Design review of a nanobody against a Flavobacteriaceae STAS/SEC14 domain protein

The starting design was a nanobody (VHH) modelled against a loop and the adjoining helices of a STAS/SEC14 domain-containing protein from Flavobacteriaceae. Nothing was measured in a laboratory: the structures and the effects of all substitutions came from computer prediction.

Target sequence: MIHSVYNEELKILETQFKDDVSMHDIVGYLKSFQEKTSYPRQLRTMVDARDATFSFSYKALKSFNKVKTESLKCYTIVVSAVVINSPATAAISTLYGAIARNKKYKYKVFSTHEAAVSWLEGFEFLDE

Starting design: EVQLVESGGGLVQAGGSLRLSCVASGINVEDSIMAWYRQPPGNERDWVATIIGDKTAYADSVKGRFTVSRDNAKNTLYLQMNSLEPEDTATYYCWDEATRIWGQGTLVTVSS

In silico complex, binder last:
């Protein structure tokens, strides 16, 4: 299950991944994210994946990179903090970040919500 | 059917080296996210290392001493373990992320 709420107080798009999360679920989420016109084009986002279980192959991750890149098409920059409390899941997420580098996308993994919010609040967008 | 078979475990002196193998069938290791875990006696399984494509990550306790690799032609995952310590004593398991399948494990005992 994937659920998103834009937090107007923090100016952060908050997304929760919970229970079994398939690659199909994530692709569907990214397509809806791409279509969202109300989010800032310089976007701070936080993904809480602490309660999620994933089942991916490397082949599936390669296909996912194309969808991810397309999802960023109408954004200037997206800054993403991912909250994960499992070392194995954190490693997969960090390695994926290295595989899926994109100038429009900044990505960092955290173990707590507080650290993620602090990092997002301290991030300064560059002028266009 | 997916099957993972570990081998290469045994008794080794502290400071020694071992190479573990995990032969896979029913999956293609090149297209997989695969990992090594270990279970010390009387403890839970701990993550050791992960490989995705040509990228690798390691638990802090093994960084610089262990190297994960694969041979796509043999459909085999490896764990090279150097500078072994008694704390590395455990049953070592191979894991495939997509199928969530474990191997049966191979025991490594590191003596003082």
């Amino acid at each position: 299950m994937i659920h998103s709420v834009y937090n107007e107080e923090l100016k952060i798009l908050e997304t929760q991944f919970k229970d079994d999360v398939s690659m199909h679920d994530i692709v569907g989420y990214l397509k809806s994210f791409q279509e969202k016109t109300s989010y800032p084009r310089q976007l701070r986002t936080m993904v809480d994946a602490r309660d999620a279980t994933f089942s991916f192959s490397y082949k599936a991750l390669k296909s996912f990179n194309k969808v991810k890149t397309e999802s960023l098409k109408c954004y200037t920059i997206v800054v993403s903090a991912v909250v994960i409390n499992s070392p194995a899941t954190a490693a997969i997420s960090t390695l994926y970040g290295a595989i899926a580098r994109n100038k429009k996308y900044k990505y960092k993994v955290f173990s707590t919500h507080e650290a993620a919010v602090s990092w997002l609040e301290g991030f300064e967008f560059l002028d266009e | 059917e997916v099957q993972l078979v570990e081998s290469g475990g045994g008794l080794v002196q502290a400071g020694g080296s071992l190479r573990l193998s995990c032969v896979a069938s029913g999956i293609n290791v090149e297209d997989s996210i695969m990992a090594w875990y270990r279970q010390p006696p009387g403890n839970e399984r701990d993550w050791v290392a992960t490989i995705i494509g040509d990228k690798t990550a390691y638990a802090d306790s093994v960084k610089g001493r262990f190297t994960v690799s694969r041979d796509n032609a043999k459909n085999t995952l490896y764990l090279q373990m150097n500078s072994l310590e008694p704390e590395d004593t455990a049953t070592y398991y191979c894991w495939d992320e997509a199928t969530r399948i474990w191997g049966q494990g191979t025991l490594v005992t590191v003596s003082s």

Residues are numbered sequentially along each chain, with no antibody scheme. In the binder's first binding loop, CDR1, Asp31 made backbone-to-backbone hydrogen bonds with target Tyr58 and Lys59, while Ile33 sat among target Phe56, Ser57, Tyr58, Leu61 and Ile92. Ile52, Lys55 and Ala57 of CDR2 gathered around target Leu95, and framework Trp47 covered target Pro87, Ala88 and Ala91. In CDR3, Glu97 rested on target Ile92, while Ala98 and Arg100 hydrogen-bonded to the backbone of the target loop.

Each variant was made from the best design so far, called the parent, and compared with it. All substitutions were in the binder.

1. Arg100 to Phe replaced a CDR3 side chain that hydrogen-bonded to the backbone of target Phe54. The predicted effect on affinity was strongly detrimental, and the starting design remained the parent. The variant could not be placed reliably on the target. A phenyl ring has no hydrogen-bond donor, so losing that link to the loop was a plausible cause.

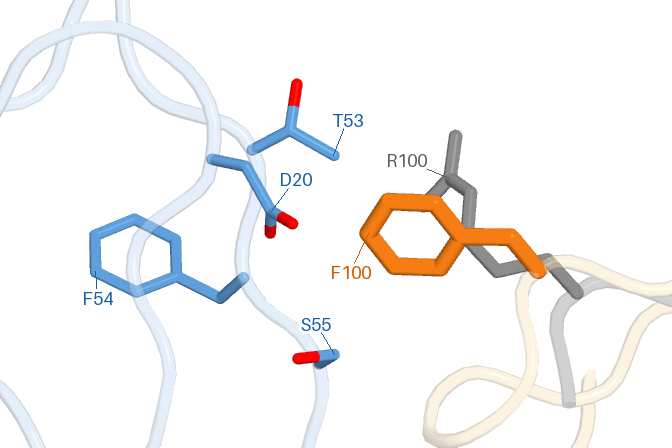
Arg100 to Phe near target Asp20, Thr53, Phe54 and Ser55, with the old side chain in gray, the new one in orange and target residues in blue. In every panel, a dashed line is a polar contact in that particular model; the text goes by what most predictions agree on, which may be fewer bonds.

2. Gly53 to Asn and Thr56 to Ile changed CDR2 residues that only grazed target Tyr58 and Leu95, respectively. Together they were predicted to weaken binding, and neither was kept. Asn53 lay against target Tyr58 and hydrogen-bonded to it, while Ile56 stayed marginal. Elsewhere, binder Ala98 lost its backbone bond to target Phe56, suggesting that the new CDR2 contact came at the expense of the fit at CDR3.

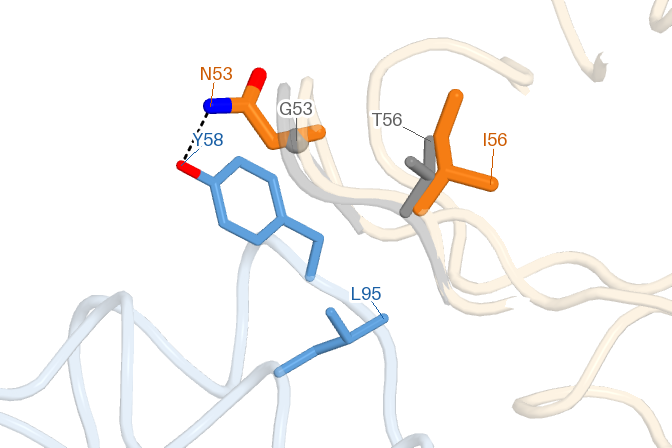
Gly53 to Asn and Thr56 to Ile, with target Tyr58 and Leu95.

3. Glu97 to Ile put a branched hydrocarbon at the CDR3 position resting on target Ile92. Against the parent, this variant was expected to bind more weakly, and it was dropped. Ile97 only skimmed target Ile92 and the loop. Binder Ile33 also lost target Leu61, binder Lys55 lost target Leu95, and the backbone bond from binder Ala98 to target Phe56 disappeared. Branching close to the backbone may have nudged the whole binder out of position.

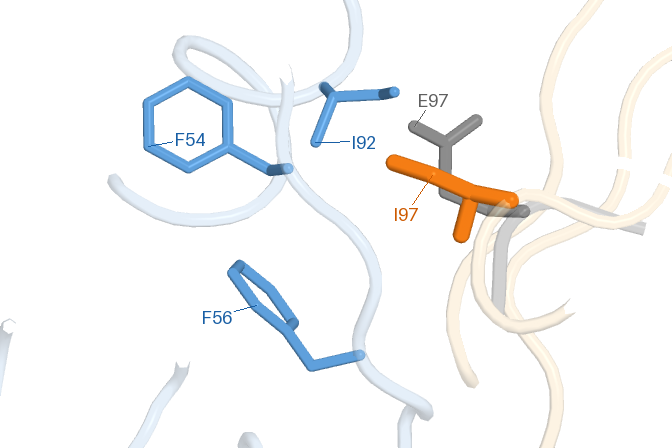
Glu97 to Ile beside target Phe54, Phe56 and Ile92.

4. Ile52 to Glu introduced an acid where CDR2 met target Tyr58, Ile92, Leu95 and Ile99. When the variant was compared with the parent, its predicted binding was judged far worse, and Ile52 stayed. No dependable binding arrangement emerged. The likely difficulty was the cost of stripping water from a carboxylate to set it against a largely nonpolar patch.

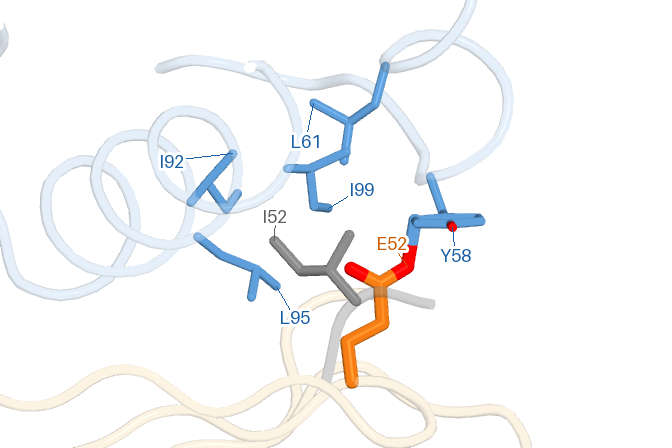
Ile52 to Glu among target Tyr58, Leu61, Ile92, Leu95 and Ile99.

5. Ser32 to Thr and Glu97 to Thr altered a CDR1 residue brushing target Tyr58 and the CDR3 residue on target Ile92. The binder with both was predicted to underperform the parent by a wide margin and was set aside. Its position on the target was too uncertain to read contacts from. Both substitutions added branching next to the backbone, which could have disturbed the loops, but their effects could not be separated.

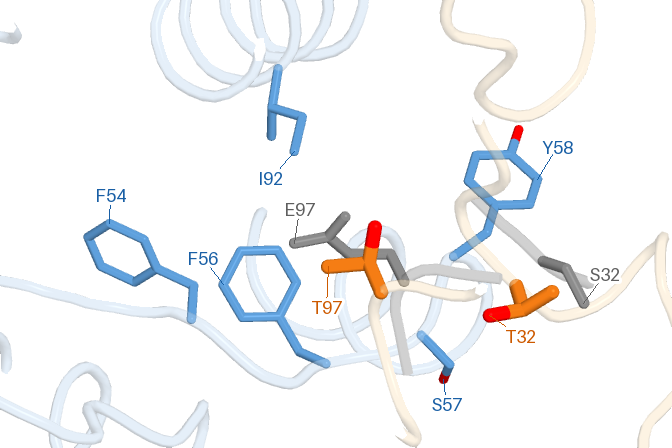
Ser32 to Thr and Glu97 to Thr, with target Phe54, Phe56, Ser57, Tyr58 and Ile92.

6. Ile52 to Arg placed a long, positively charged side chain at the position contacting target Tyr58, Ile92, Leu95 and Ile99. The computed effect on affinity was severely detrimental, so the parent stood. As with glutamate, the complex could not be modelled with confidence. Since both signs of charge fared badly, this patch probably needed a nonpolar partner.

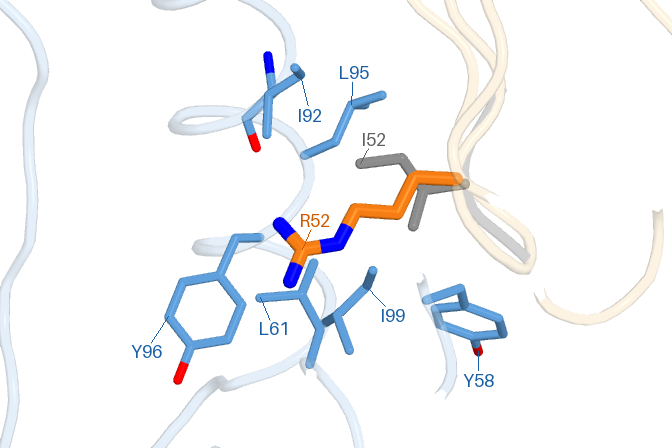
Ile52 to Arg, with the variant laid onto the parent's pose, beside target Tyr58, Leu61, Ile92, Leu95, Tyr96 and Ile99.

7. Gly53 to Trp and Glu97 to His brought rings to a position just reaching target Tyr58 and to one lying on target Ile92. The pair weakened predicted binding greatly and was not carried forward. No trustworthy placement was found. Tryptophan may have crowded a turn suited to glycine, or histidine may have been a poor substitute for the flexible glutamate.

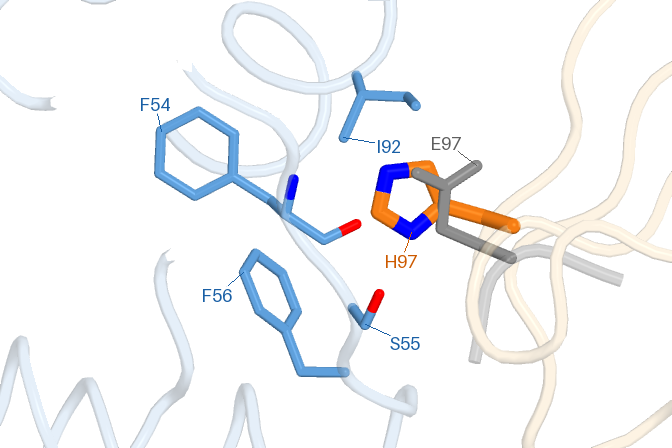
Glu97 to His near target Phe54, Ser55, Phe56 and Ile92.

8. Ile52 to Thr shortened the side chain facing target Tyr58, Ile92, Leu95 and Ile99 and gave it a hydroxyl. Relative to the parent, the variant was predicted to bind far more weakly, and it was discarded. It had no well-defined seat on the target. Threonine is branched like isoleucine and carries no charge, so the loss pointed to a need for nonpolar bulk as well as neutrality.

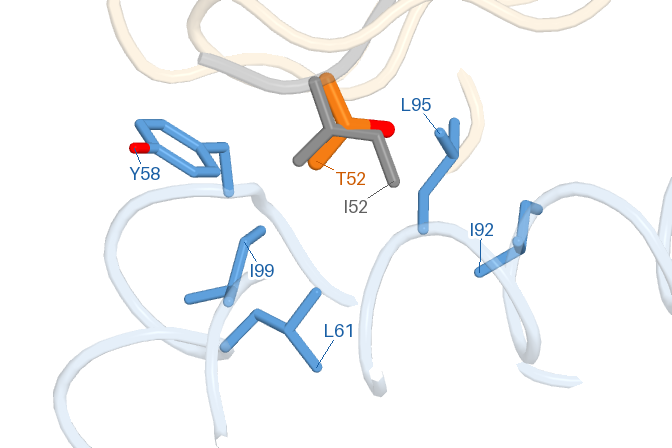
Ile52 to Thr among target Tyr58, Leu61, Ile92, Leu95 and Ile99.

9. Ile52 to Met offered a longer, unbranched side chain to the same target residues, Tyr58, Ile92, Leu95 and Ile99. Its modelled binding was judged better than the parent's, and this variant became the new parent. Met52 kept target Tyr58 and Leu95 and reached Tyr96, although in this model it no longer lay against Ile92 or Ile99. Binder Ile33 also gave up target Phe56. Methionine probably helped by preserving the nonpolar character that Glu, Arg and Thr lacked while bending farther into the helical patch.

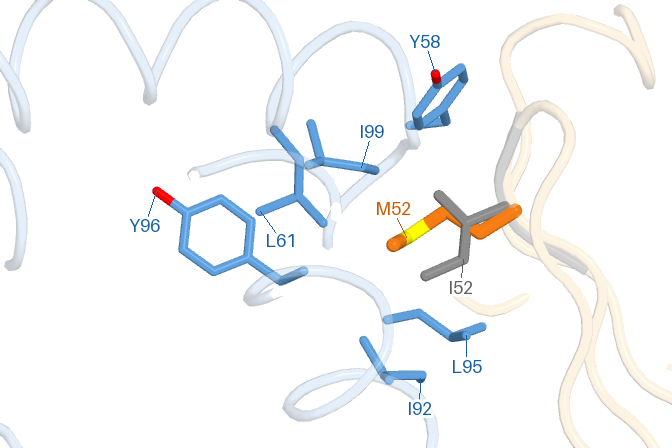
Ile52 to Met among target Tyr58, Leu61, Ile92, Leu95, Tyr96 and Ile99.

10. Ala57 to Val enlarged a small CDR2 residue that touched target Leu95. The binder with this substitution was predicted to underperform the parent, so Ala57 was retained. Val57 contacted target Ala91 as well as Leu95, and binder Thr50 also came against target Leu95. These added contacts did not explain the decline, though the space may simply have suited a methyl group better.

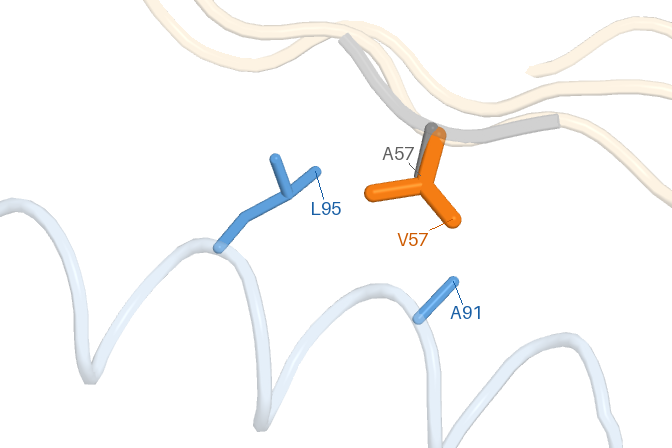
Ala57 to Val beside target Ala91 and Leu95.

11. Ser32 to Glu and Ala98 to Ser changed a CDR1 residue at the fringe of target Tyr58 and a CDR3 residue that, in this parent, rested on target Ser57. The expected effect on affinity was beneficial, and both joined Met52 in the new parent. Glu32 lightly touched target Ser57 and Tyr58, while Ser98 lay against both target Phe56 and Ser57. Serine may have fitted the loop more closely, and the acid may have complemented nearby target Lys59, although no salt bridge was seen. Neither substitution could be credited alone.

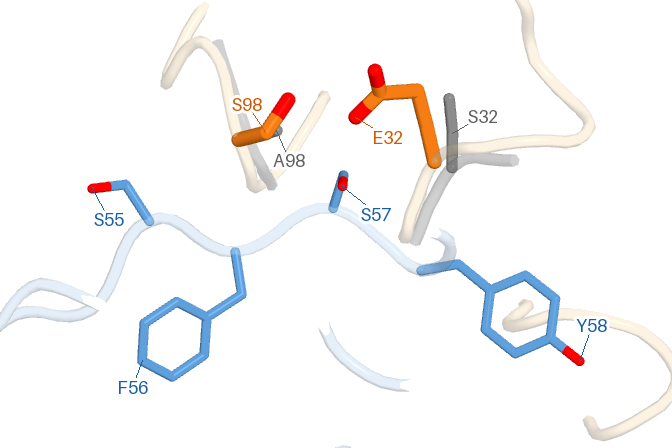
Ser32 to Glu and Ala98 to Ser, with target Ser55, Phe56, Ser57 and Tyr58.

12. Glu30 to Leu and Glu32 to Ser removed two CDR1 acids, the first grazing target Tyr58 and the second grazing target Ser57 and Tyr58. The combination weakened modelled binding, and both glutamates stayed. Leu30 and Ser32 made only glancing contact with target Tyr58, while binder Arg100 gained a contact with target Thr53. Packing offered little explanation. The loop's negative charge may have been useful, but the variant did not show which acid mattered.

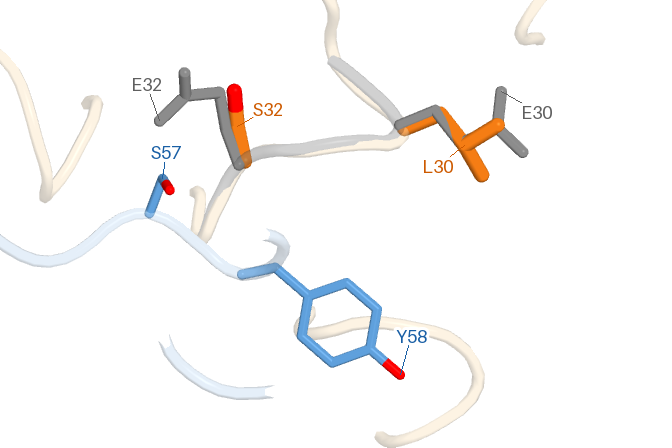
Glu30 to Leu and Glu32 to Ser, with target Ser57 and Tyr58.

13. Ile33 to Val trimmed the residue nestled among target Ser57, Tyr58, Leu61 and Ile92, and Gly53 to Ser added a side chain at the edge of target Tyr58. Next to the parent, the variant was expected to bind much more weakly, and it was rejected. Val33 held target Tyr58 and Ile92 but lost Ser57 and Leu61. Ser53 touched and hydrogen-bonded to target Tyr58, and binder Met52 picked up target Leu61 and Ile92. The shorter reach of valine was a plausible cause, but replacing Gly53 could also have contributed.

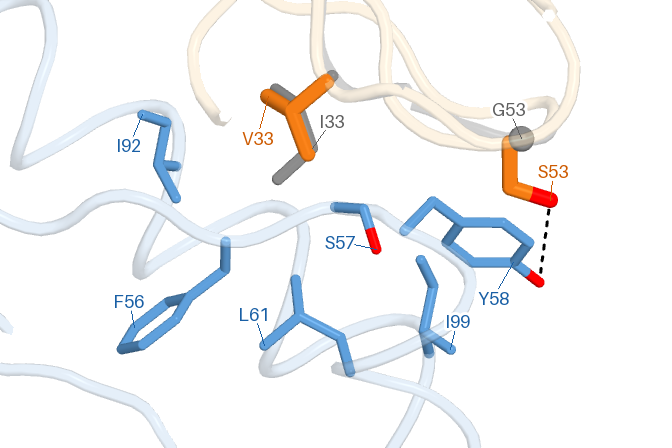
Ile33 to Val and Gly53 to Ser, with target Phe56, Ser57, Tyr58, Leu61, Ile92 and Ile99.

14. Glu32 to Val exchanged the acid skimming target Ser57 and Tyr58 for a compact hydrophobic residue. In the comparison with the parent, its computed binding was judged far worse, and Glu32 was kept. No reliable complex was obtained. So large an effect at so light a contact suggested a role in shaping CDR1. Uncharged serine had supported a defined interface, so valine's branching or hydrophobicity probably mattered beyond the lost charge.

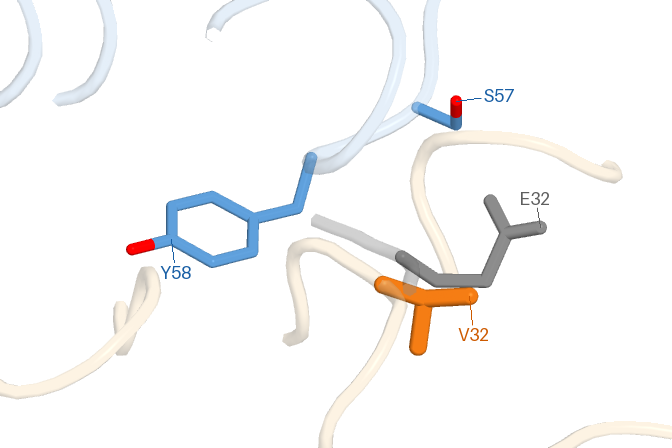
Glu32 to Val beside target Ser57 and Tyr58.

15. Glu97 to Pro put a cyclic residue at the CDR3 position that leaned on target Ile92. This binder was predicted to fall far short of the parent and was abandoned. Its orientation on the target was unresolved. Proline restricts the backbone and lacks an amide hydrogen, so it may have distorted the stretch that presented binder Ser98 to the target loop.

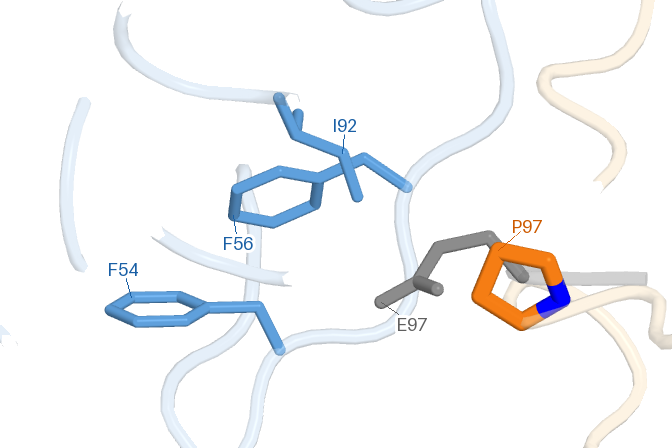
Glu97 to Pro, with the variant laid onto the parent's pose, near target Phe54, Phe56 and Ile92.

16. Asp31 to His was combined with Ser98 to Gly. Asp31 had lain against target Lys59 and bonded to the backbone of target Tyr58 and Lys59, while Ser98 had contacted target Phe56 and Ser57. The predicted effect on affinity was detrimental, and the parent was unchanged. His31 preserved the aspartate's contacts, whereas Gly98 traded its packing for a backbone hydrogen bond with target Phe56. Either the loss of negative charge beside target Lys59 or the missing side chain at binder position 98 could have been responsible.

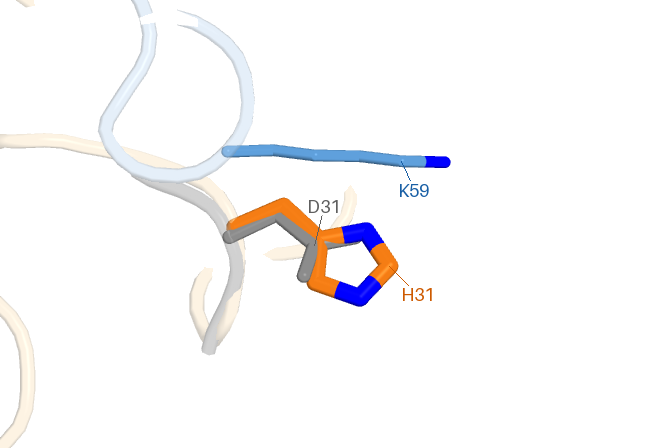
Asp31 to His beside target Lys59.

17. Ser98 to Thr added a methyl group to the residue lying along target Phe56 and Ser57. The substitution was predicted to weaken binding, so Ser98 remained. Thr98 hydrogen-bonded to the backbone of both target residues but stayed packed only against Ser57. The branched side chain probably fitted the loop less well, at a cost that the new bonds did not repay.

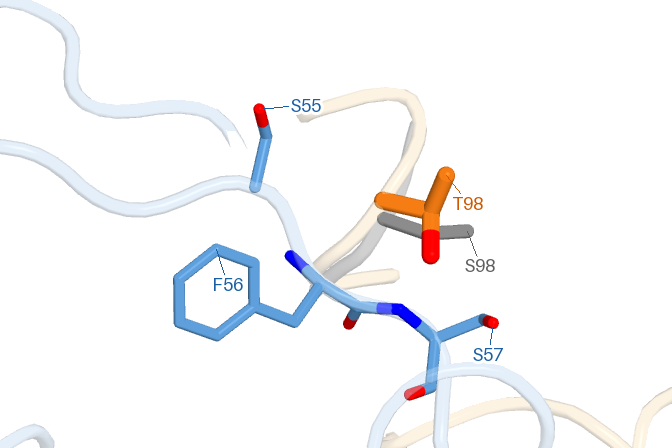
Ser98 to Thr near target Ser55, Phe56 and Ser57.

The best design overall was variant 11, carrying Ser32 to Glu, Ile52 to Met and Ala98 to Ser. It was predicted to bind better than the starting design, and its interface was modelled with moderate confidence. In that model, binder Met52 contacted target Tyr58, Leu95, Tyr96 and Ile99, and binder Arg100 lay against target Ser55.

Final design: EVQLVESGGGLVQAGGSLRLSCVASGINVEDEIMAWYRQPPGNERDWVATIMGDKTAYADSVKGRFTVSRDNAKNTLYLQMNSLEPEDTATYYCWDESTRIWGQGTLVTVSS

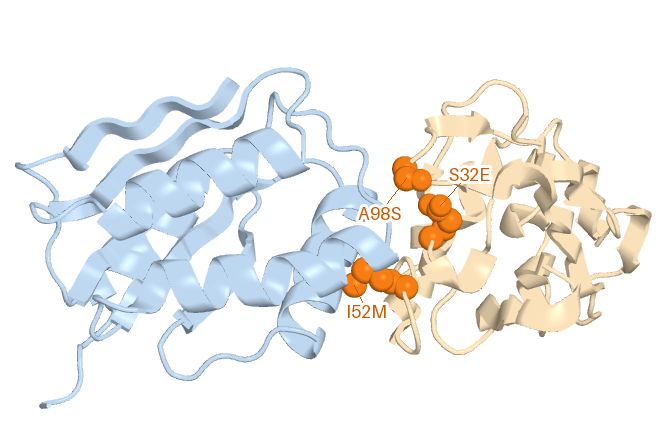
The whole final complex, with the target in pale blue, the binder in pale orange and the substituted side chains Glu32, Met52 and Ser98 as orange spheres.

For this target, the predictions favored a nonpolar centre built on binder positions 33 and 52, facing target Tyr58, Leu61 and the helical surface from Ile92 to Ile99. Position 52 did best with long, flexible methionine, followed by isoleucine, and did very poorly with charged or small polar residues. Isoleucine was favored at 33, though its replacement was tested only in a pair. Alanine was preferred to valine at binder position 57. Binder Trp47 and Lys55 extended the contact across the helices but were never varied.

Around that centre, the predictions favored an acidic CDR1, with Asp31 bonded to the target backbone and Glu32 beside it. In CDR3 they favored Glu97, a small unbranched serine at 98 and Arg100 along the target loop. The case for the CDR1 charges rested largely on paired substitutions, as did the case for keeping Gly53. The changes to avoid were charge or polarity at 52, valine at 32, isoleucine or proline at 97, threonine at 98 and phenylalanine at 100. Extra contacts and hydrogen bonds at the rim were a poor guide, since several variants gained them and still lost predicted affinity.